Q: What is the target?

A: It is an antibiotic biosynthesis monooxygenase from a Gammaproteobacteria bacterium, possibly just one domain of it.

Q: Here is the target sequence: MAVVLTGYIKVSRSERRVIQQHLAQHIQNTRQEAGCLAFEVNQSAEDDCVFTVFECFKDQAAFESHQARVKVSLWGEISRNAERVYSIETRDAATSVKAL
And here is the starting design, a 74-residue minibinder: QSLEEEIREALEEMEELINSGPSSEGLKDFAFVYLDVYEKFESADPSDLSEELIKLFRQLEKRFRELIKKREKQ

Backbone model:
Amino acid sequence: MAVVLTGYIKVSRSERRVIQQHLAQHIQNTRQEAGCLAFEVNQSAEDDCVFTVFECFKDQAAFESHQARVKVSLWGEISRNAERVYSIETRDAATSVKAL
Amino acid sequence: QSLEEEIREALEEMEELINSGPSSEGLKDFAFVYLDVYEKFESADPSDLSEELIKLFRQLEKRFRELIKKREKQ
Repeated sequence: MAVVLTGYIKVSRSERRVIQQHLAQHIQNTRQEAGCLAFEVNQSAEDDCVFTVFECFKDQAAFESHQARVKVSLWGEISRNAERVYSIETRDAATSVKAL
Repeated sequence: QSLEEEIREALEEMEELINSGPSSEGLKDFAFVYLDVYEKFESADPSDLSEELIKLFRQLEKRFRELIKKREKQ
């Protein structure tokens, strides 16, 4: 089942700069993961403590591998207190398998 | 209908969706169409796909990422 995650994270004003400093590496690391097909994180122009996210993973296994890697990563540590507001949608692409 | 024809039709649909300037909800629908086409490309024998289709897919992939970035300014 393909996974699409959208939403944002919000960090404290005091954490904003360290999050910005590590964001590019986090994005690069995530985009190199097997099954990560899109990973976009951008600081909001309206609130510099808010970072919007849009993530696409090939399947649930790829998404779970990503979450496991983040949990033990430097990014996971520096962002551990961030507020996360996500909408996760999954669809079973295999339900149309008969067309294959 | 050949696999190449199926992929071509799916890419034309992707192109139409991306050109329409999708809403936030429409981008989620586009993302799932993209993921389905990606799976078809990954499973296909590269020798069975024209270079033109591969280039179109990569172009649409790039445009999709650009649209995701731009929606974050809204």
Where is the site?

A: It lies mostly on the target's strands, including V4, T6, L37, E40, F54 and R91, with adjoining loops and the helical R31. All structures and outcomes here are computed, with each mutation's effect inferred from a prediction of the complex rather than measured.

Q: What does E42M do, in the binder's second helix?

A: The starting design has no reliable pose, so E42 has no known partner. The variant ranks worse and also lacks a dependable placement, leaving no contacts to explain the result.

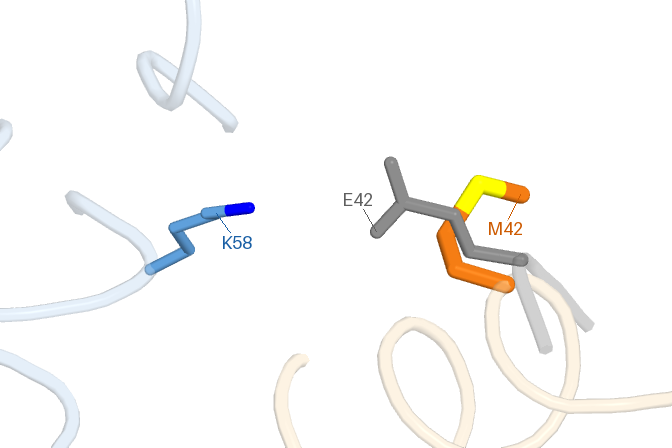
E42M is shown near target K58, with the old side chain gray, the new one orange and target residues blue. In every panel, a dashed line is a polar contact in that particular model; the description keeps to bonds found in a majority of the models.

Q: And A31L, in the same helix?

A: Binder A31 has no established contacts either. The larger side chain ranks lower, and the pose is still too uncertain to say why.

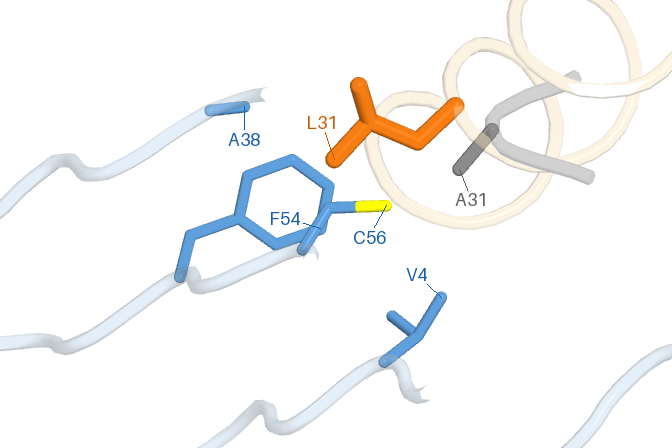
A31L is shown with target V4, A38, F54 and C56.

Q: What about E6S, in the first helix?

A: Binder E6 likewise has no assignable partner. Serine is predicted to be damaging, again with no trustworthy pose to interpret. The starting design remains the running best.

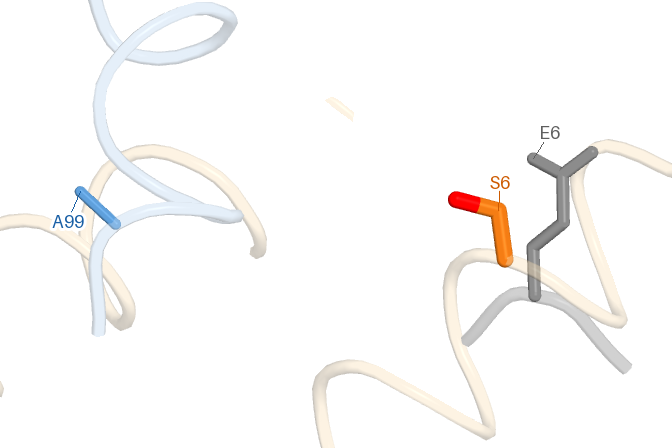
E6S is shown with target A99.

Q: What happens with K28I and D36G together?

A: Both replace charged second-helix residues with no defined contacts. The variant ranks far better and becomes the running best. A pose emerges, with binder I28 against target T6 and binder G36 grazing target A93 and V97. Shedding charges may let the helix settle onto the strands, though neither mutation can take the credit alone.

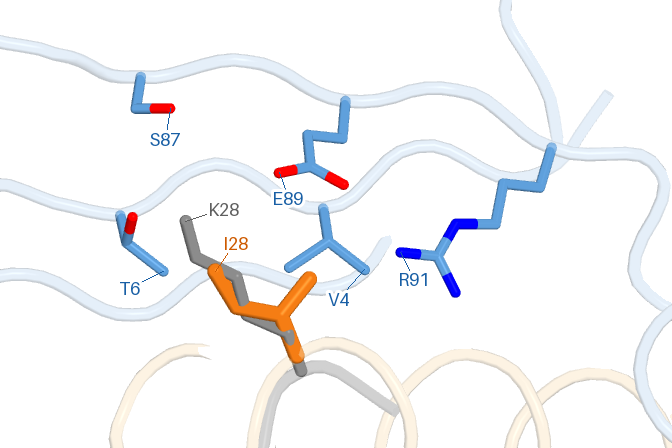
K28I is shown with target V4, T6, S87, E89 and R91.

Q: How does the charge reversal E13K fare?

A: Binder E13, in the first helix, has no consistent target contact. Lysine is predicted to be tolerated, ranking about the same, and is not kept. It reaches target L100, which apparently adds little.

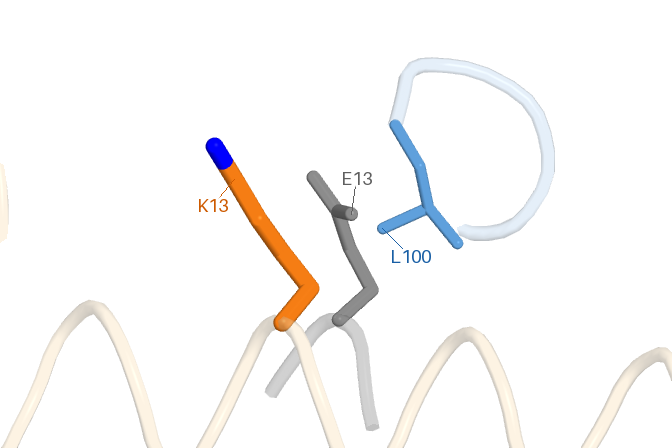
E13K is shown with target L100.

Q: What about E72Q, in the third helix?

A: Binder E72 rests against target N42 and T52. This variant is predicted to bind more tightly and becomes the running best. Q72 hydrogen-bonds to target N42 and to the backbone of target E40 and T52. The likely reason is that an amide can donate hydrogen bonds as well as accept them, and brings no negative charge near E40.

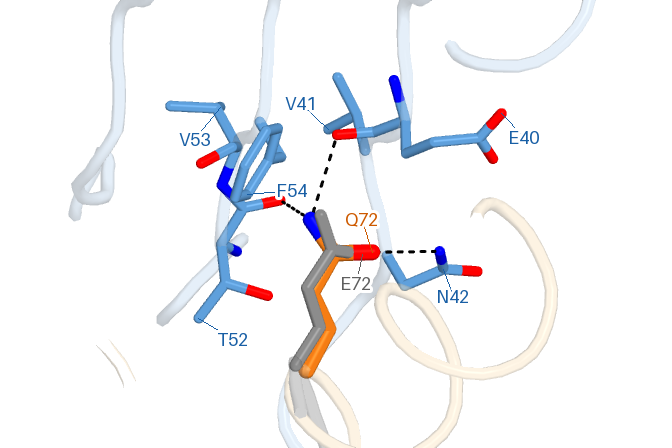
E72Q is shown with target E40, N42, T52 and F54.

Q: And Y34Q, in the second helix?

A: Binder Y34 lies against target L37 and hydrogen-bonds to its backbone. The variant ranks far worse, and the pose becomes unreliable. Glutamine can form hydrogen bonds, but probably cannot replace tyrosine's reach and flat packing surface.

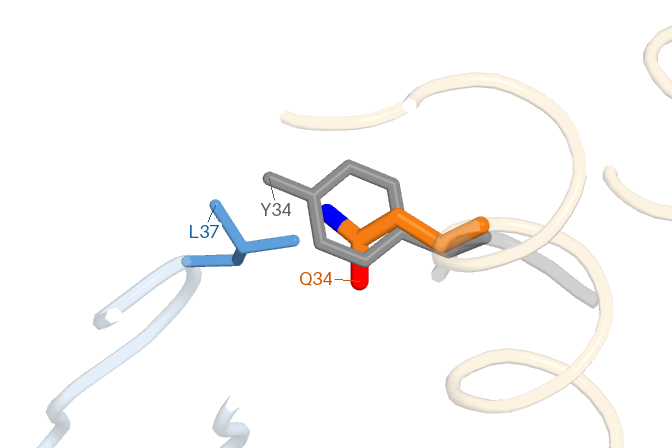
Y34Q is shown with target L37, the variant laid onto the earlier design's pose.

Q: What about combining E6P, E13D, F32W and E39L?

A: Binder F32 sits across target A2, V3, V4, E89, T90 and R91. Binder E13 brushes target S96 and K98, binder E39 brushes target A93 and A94, and binder E6 has no regular partner.

The combination ranks lower. Binder W32 and L39 meet target A93, binder P6 meets target K98 and A99, and binder D13 has no lasting contact. Among other losses, the salt bridge from binder D29 to target R91 disappears. Tryptophan's bulk or proline's strain on the helix could be responsible, but the effects cannot be separated.

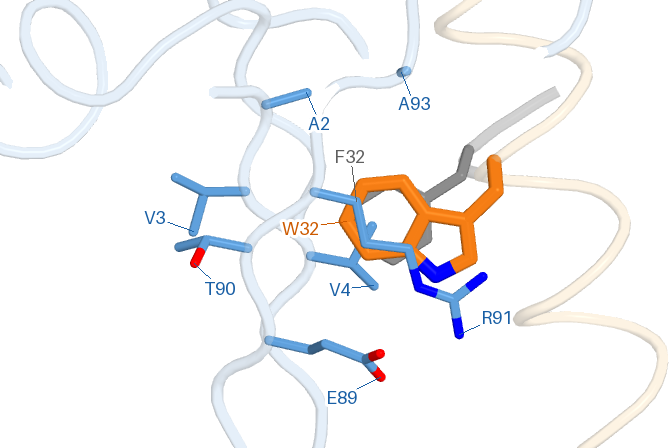
F32W is shown with target A2, V3, V4, E89, T90, R91 and A93.

Q: What does K73A do, near the binder's end?

A: Binder K73 only skims target A45. The rank is essentially unchanged, and the running best stays. Alanine skims the same residue, while binder Q72 gains a hydrogen bond to target T52. The lysine seems to contribute little in this design.

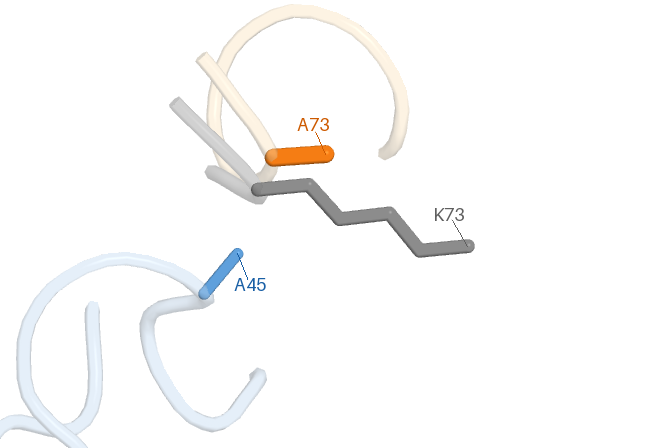
K73A is shown with target A45.

Q: And F32L with Y34F?

A: Binder F32 covers the strand patch around target V4 and R91, while binder Y34 holds target L37. The pair is predicted to bind far more weakly, with no credible pose left. Losing a ring at one position and a hydroxyl at the other may loosen both holds, though their shares are unknown.

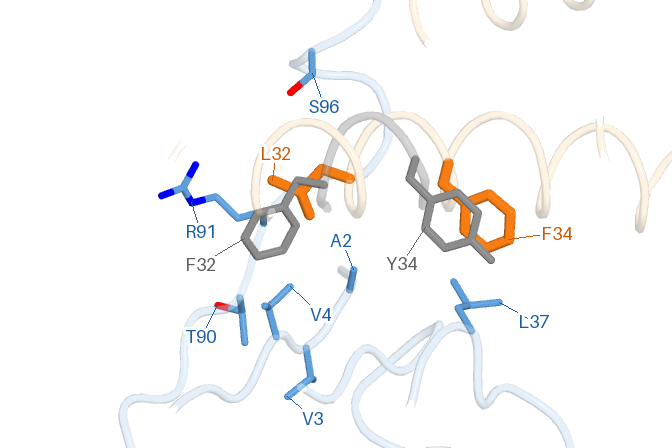
F32L and Y34F are shown with target A2, V4, L37, T90 and R91.

Q: How about Y38H, also in the second helix?

A: Binder Y38 also leans on target L37. Histidine is predicted to be advantageous and joins the running best. It keeps that contact, while binder K73 gains one with target N42 and binder F64 loses one with target C56. A smaller ring may let the helices shift favorably, but the contacts give no clear explanation.

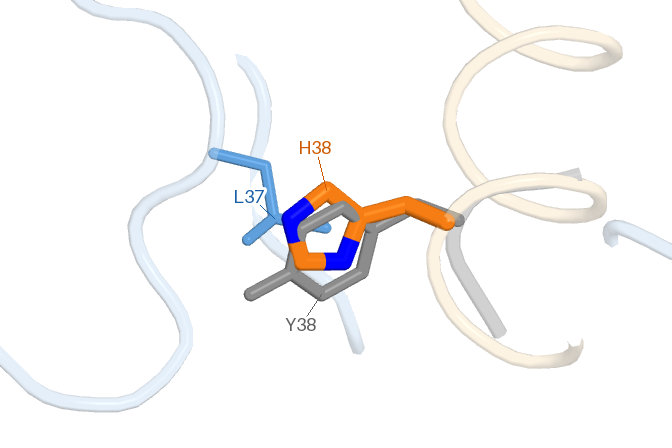
Y38H is shown with target L37.

Q: What comes of A10S with Y34H?

A: Binder A10, in the first helix, touches target T95, and binder Y34 still bonds to target L37. This variant ranks far lower. S10 gains a hydrogen bond to the T95 backbone, but H34 only grazes L37, and the bonds from binder positions 34 and 65 to the L37 backbone vanish. Histidine's shorter reach is a plausible cause, consistent with Y34Q, although A10S may contribute.

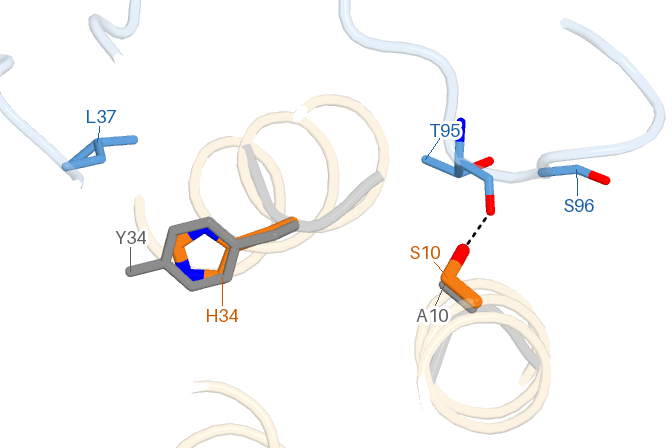
A10S and Y34H are shown with target L37, T95 and S96.

Q: What about L35P?

A: Binder L35, in the second helix, nestles against target A2, L37 and C56. Proline is predicted to be severely damaging. It keeps those neighbors and adds target K58, but binder Y34 loses its hydrogen bond to L37. Proline lacks the backbone NH that a helix needs, so it probably distorts this stretch.

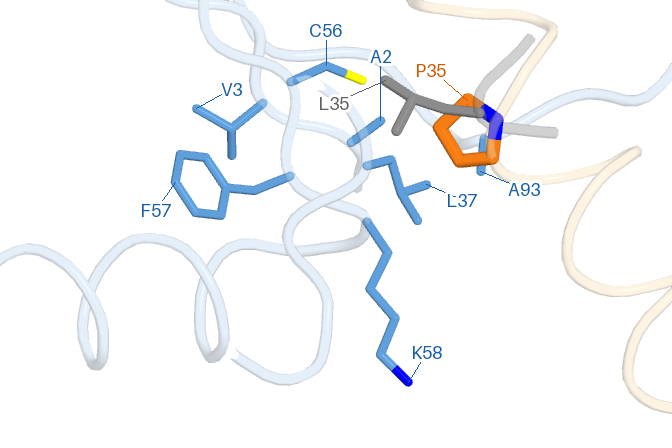
L35P is shown with target A2, L37, C56 and K58.

Q: And L35A?

A: This replaces the same leucine against target A2, L37 and C56. The variant ranks higher and becomes the running best. Alanine only lightly touches those residues and target A93, and contact with target V4 passes from binder A31 to binder I28. A small residue that favors helices may ease the fit without the distortion expected of proline.

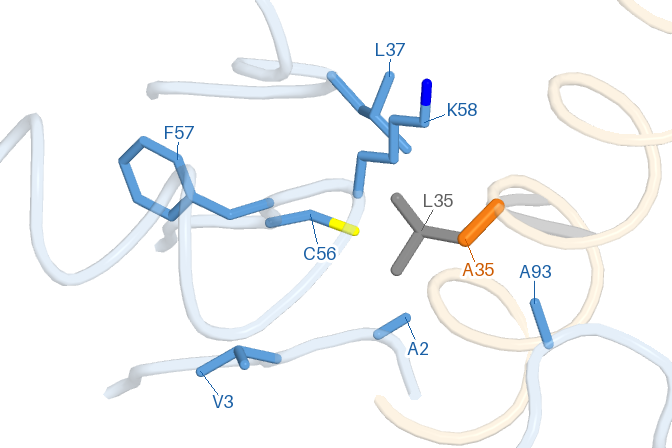
L35A is shown with target A2, L37, C56 and A93.

Q: How do E13A and I28Y fare together?

A: Binder E13 brushes target S96 and V97, and binder I28 sits on target V4 and T6. The pair ranks worse. A13 has no persistent contact, whereas Y28 adds packing against target E89 and hydrogen bonds to T6 and the backbone of target S87. These added contacts do not explain the decline; tyrosine may be too bulky, or the glutamate may be missed.

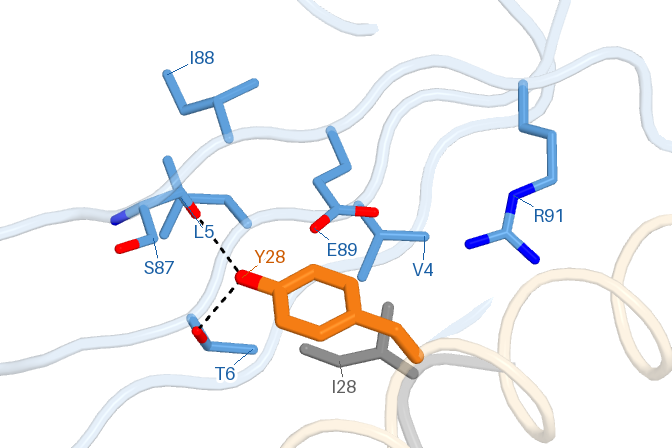
I28Y is shown with target V4, T6, S87 and E89.

Q: What about Y34F by itself?

A: It removes just the hydroxyl from binder Y34, which packs against target L37 and bonds to its backbone. The variant is predicted to bind more weakly. The ring still meets L37, but the hydrogen bond is gone, and binder R65 now lies near the like-charged target R31. Together with the glutamine and histidine variants, this suggests that both ring and hydroxyl matter.

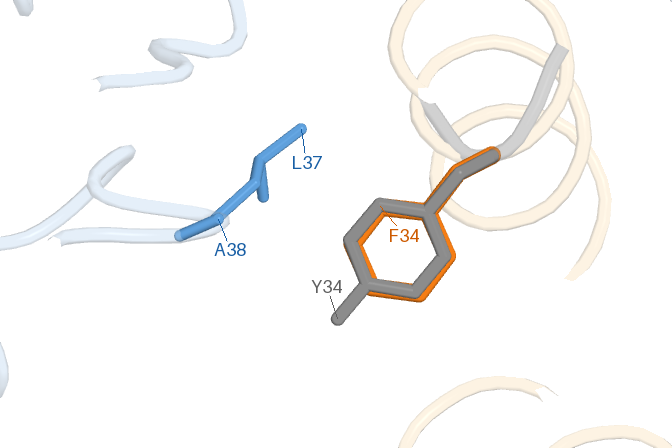
Y34F is shown with target L37 and A38.

Q: And I28Q with E42D?

A: Binder I28 contacts target V4 and T6, and binder E42 forms a salt bridge with target K58. The result ranks lower. Q28 keeps T6 but loses V4, and D42 loses the bridge. Glutamine may be too polar for valine, and aspartate too short to reach the lysine; either could account for the drop.

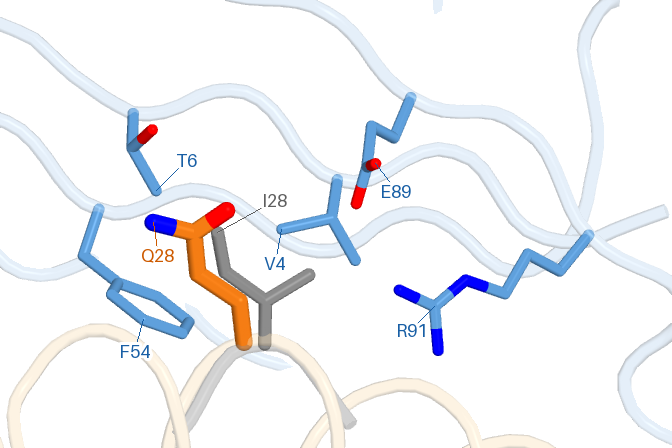
I28Q is shown with target V4, T6 and F54.

Q: What about E12K, V33I, R65I and K69R?

A: Binder E12 has no stable contact, and binder V33 lies against target V97. In the third helix, binder R65 rests on target E40 and binder K69 grazes target N42.

The set is predicted to bind more tightly and becomes the running best. R69 forms a salt bridge with E40, despite nearing the positive target R31, and I65 keeps the packing on E40. K12 stays uninvolved, I33 only brushes V97, and binder E13 gains a hydrogen bond to target S96. The new salt bridge is a plausible contributor, but no variant isolates it.

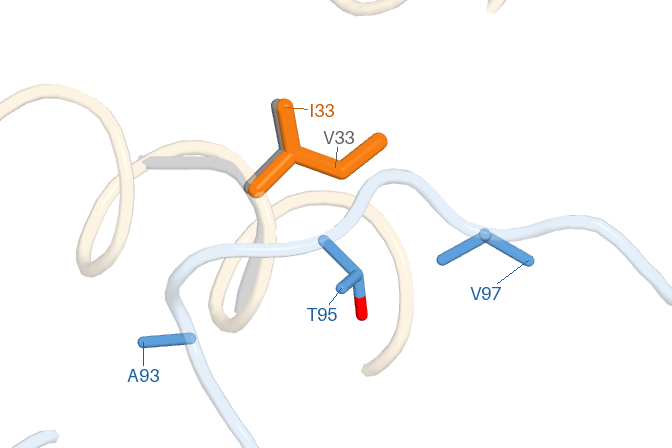
V33I is shown with target A93, T95 and V97.

Q: Which design is best overall?

A: That one, carrying E12K, K28I, V33I, L35A, D36G, Y38H, R65I, K69R and E72Q. It ranks far better than the start and has a confidently predicted interface.

Its sequence is: QSLEEEIREALKEMEELINSGPSSEGLIDFAFIYAGVHEKFESADPSDLSEELIKLFRQLEKRFIELIRKRQKQ

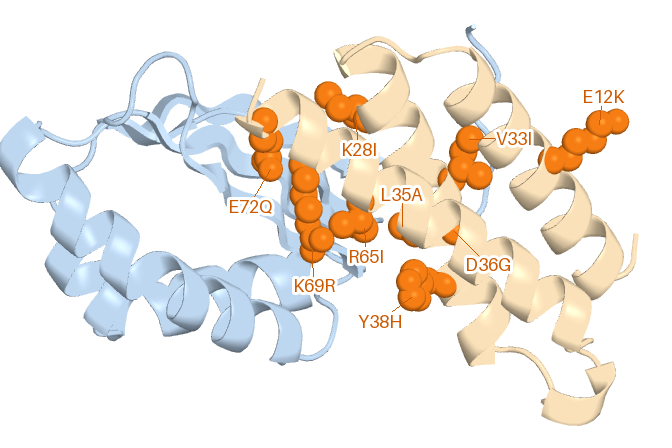
The whole final complex is shown with the target pale blue, the binder pale orange and side chains that differ from the start as orange spheres.

Q: So what does this target want from a binder?

A: The predictions favor two helices bringing nonpolar side chains to the strands, with well-placed polar groups around them. Binder I28, A31 and F32 cover the area around target V4, while binder L27, A31, F64 and I68 gather on target F54. These roles come largely from the modelled contacts.

Single mutations give firmer support for tyrosine at binder position 34, bonding to the backbone of target L37, a small helix-forming residue at 35, histidine over tyrosine at 38, and glutamine at 72 to bond with the target's strands. Salt bridges complete the modelled interface, joining binder D29, E42 and R69 to target R91, K58 and E40, respectively.

The predictions argue against proline at binder position 35 and against giving up the ring or hydroxyl of Y34. Less certainly, since other mutations came with them, they disfavor tyrosine or glutamine at 28, tryptophan or leucine at 32, and aspartate at 42. Fit appears to count for more than added contacts.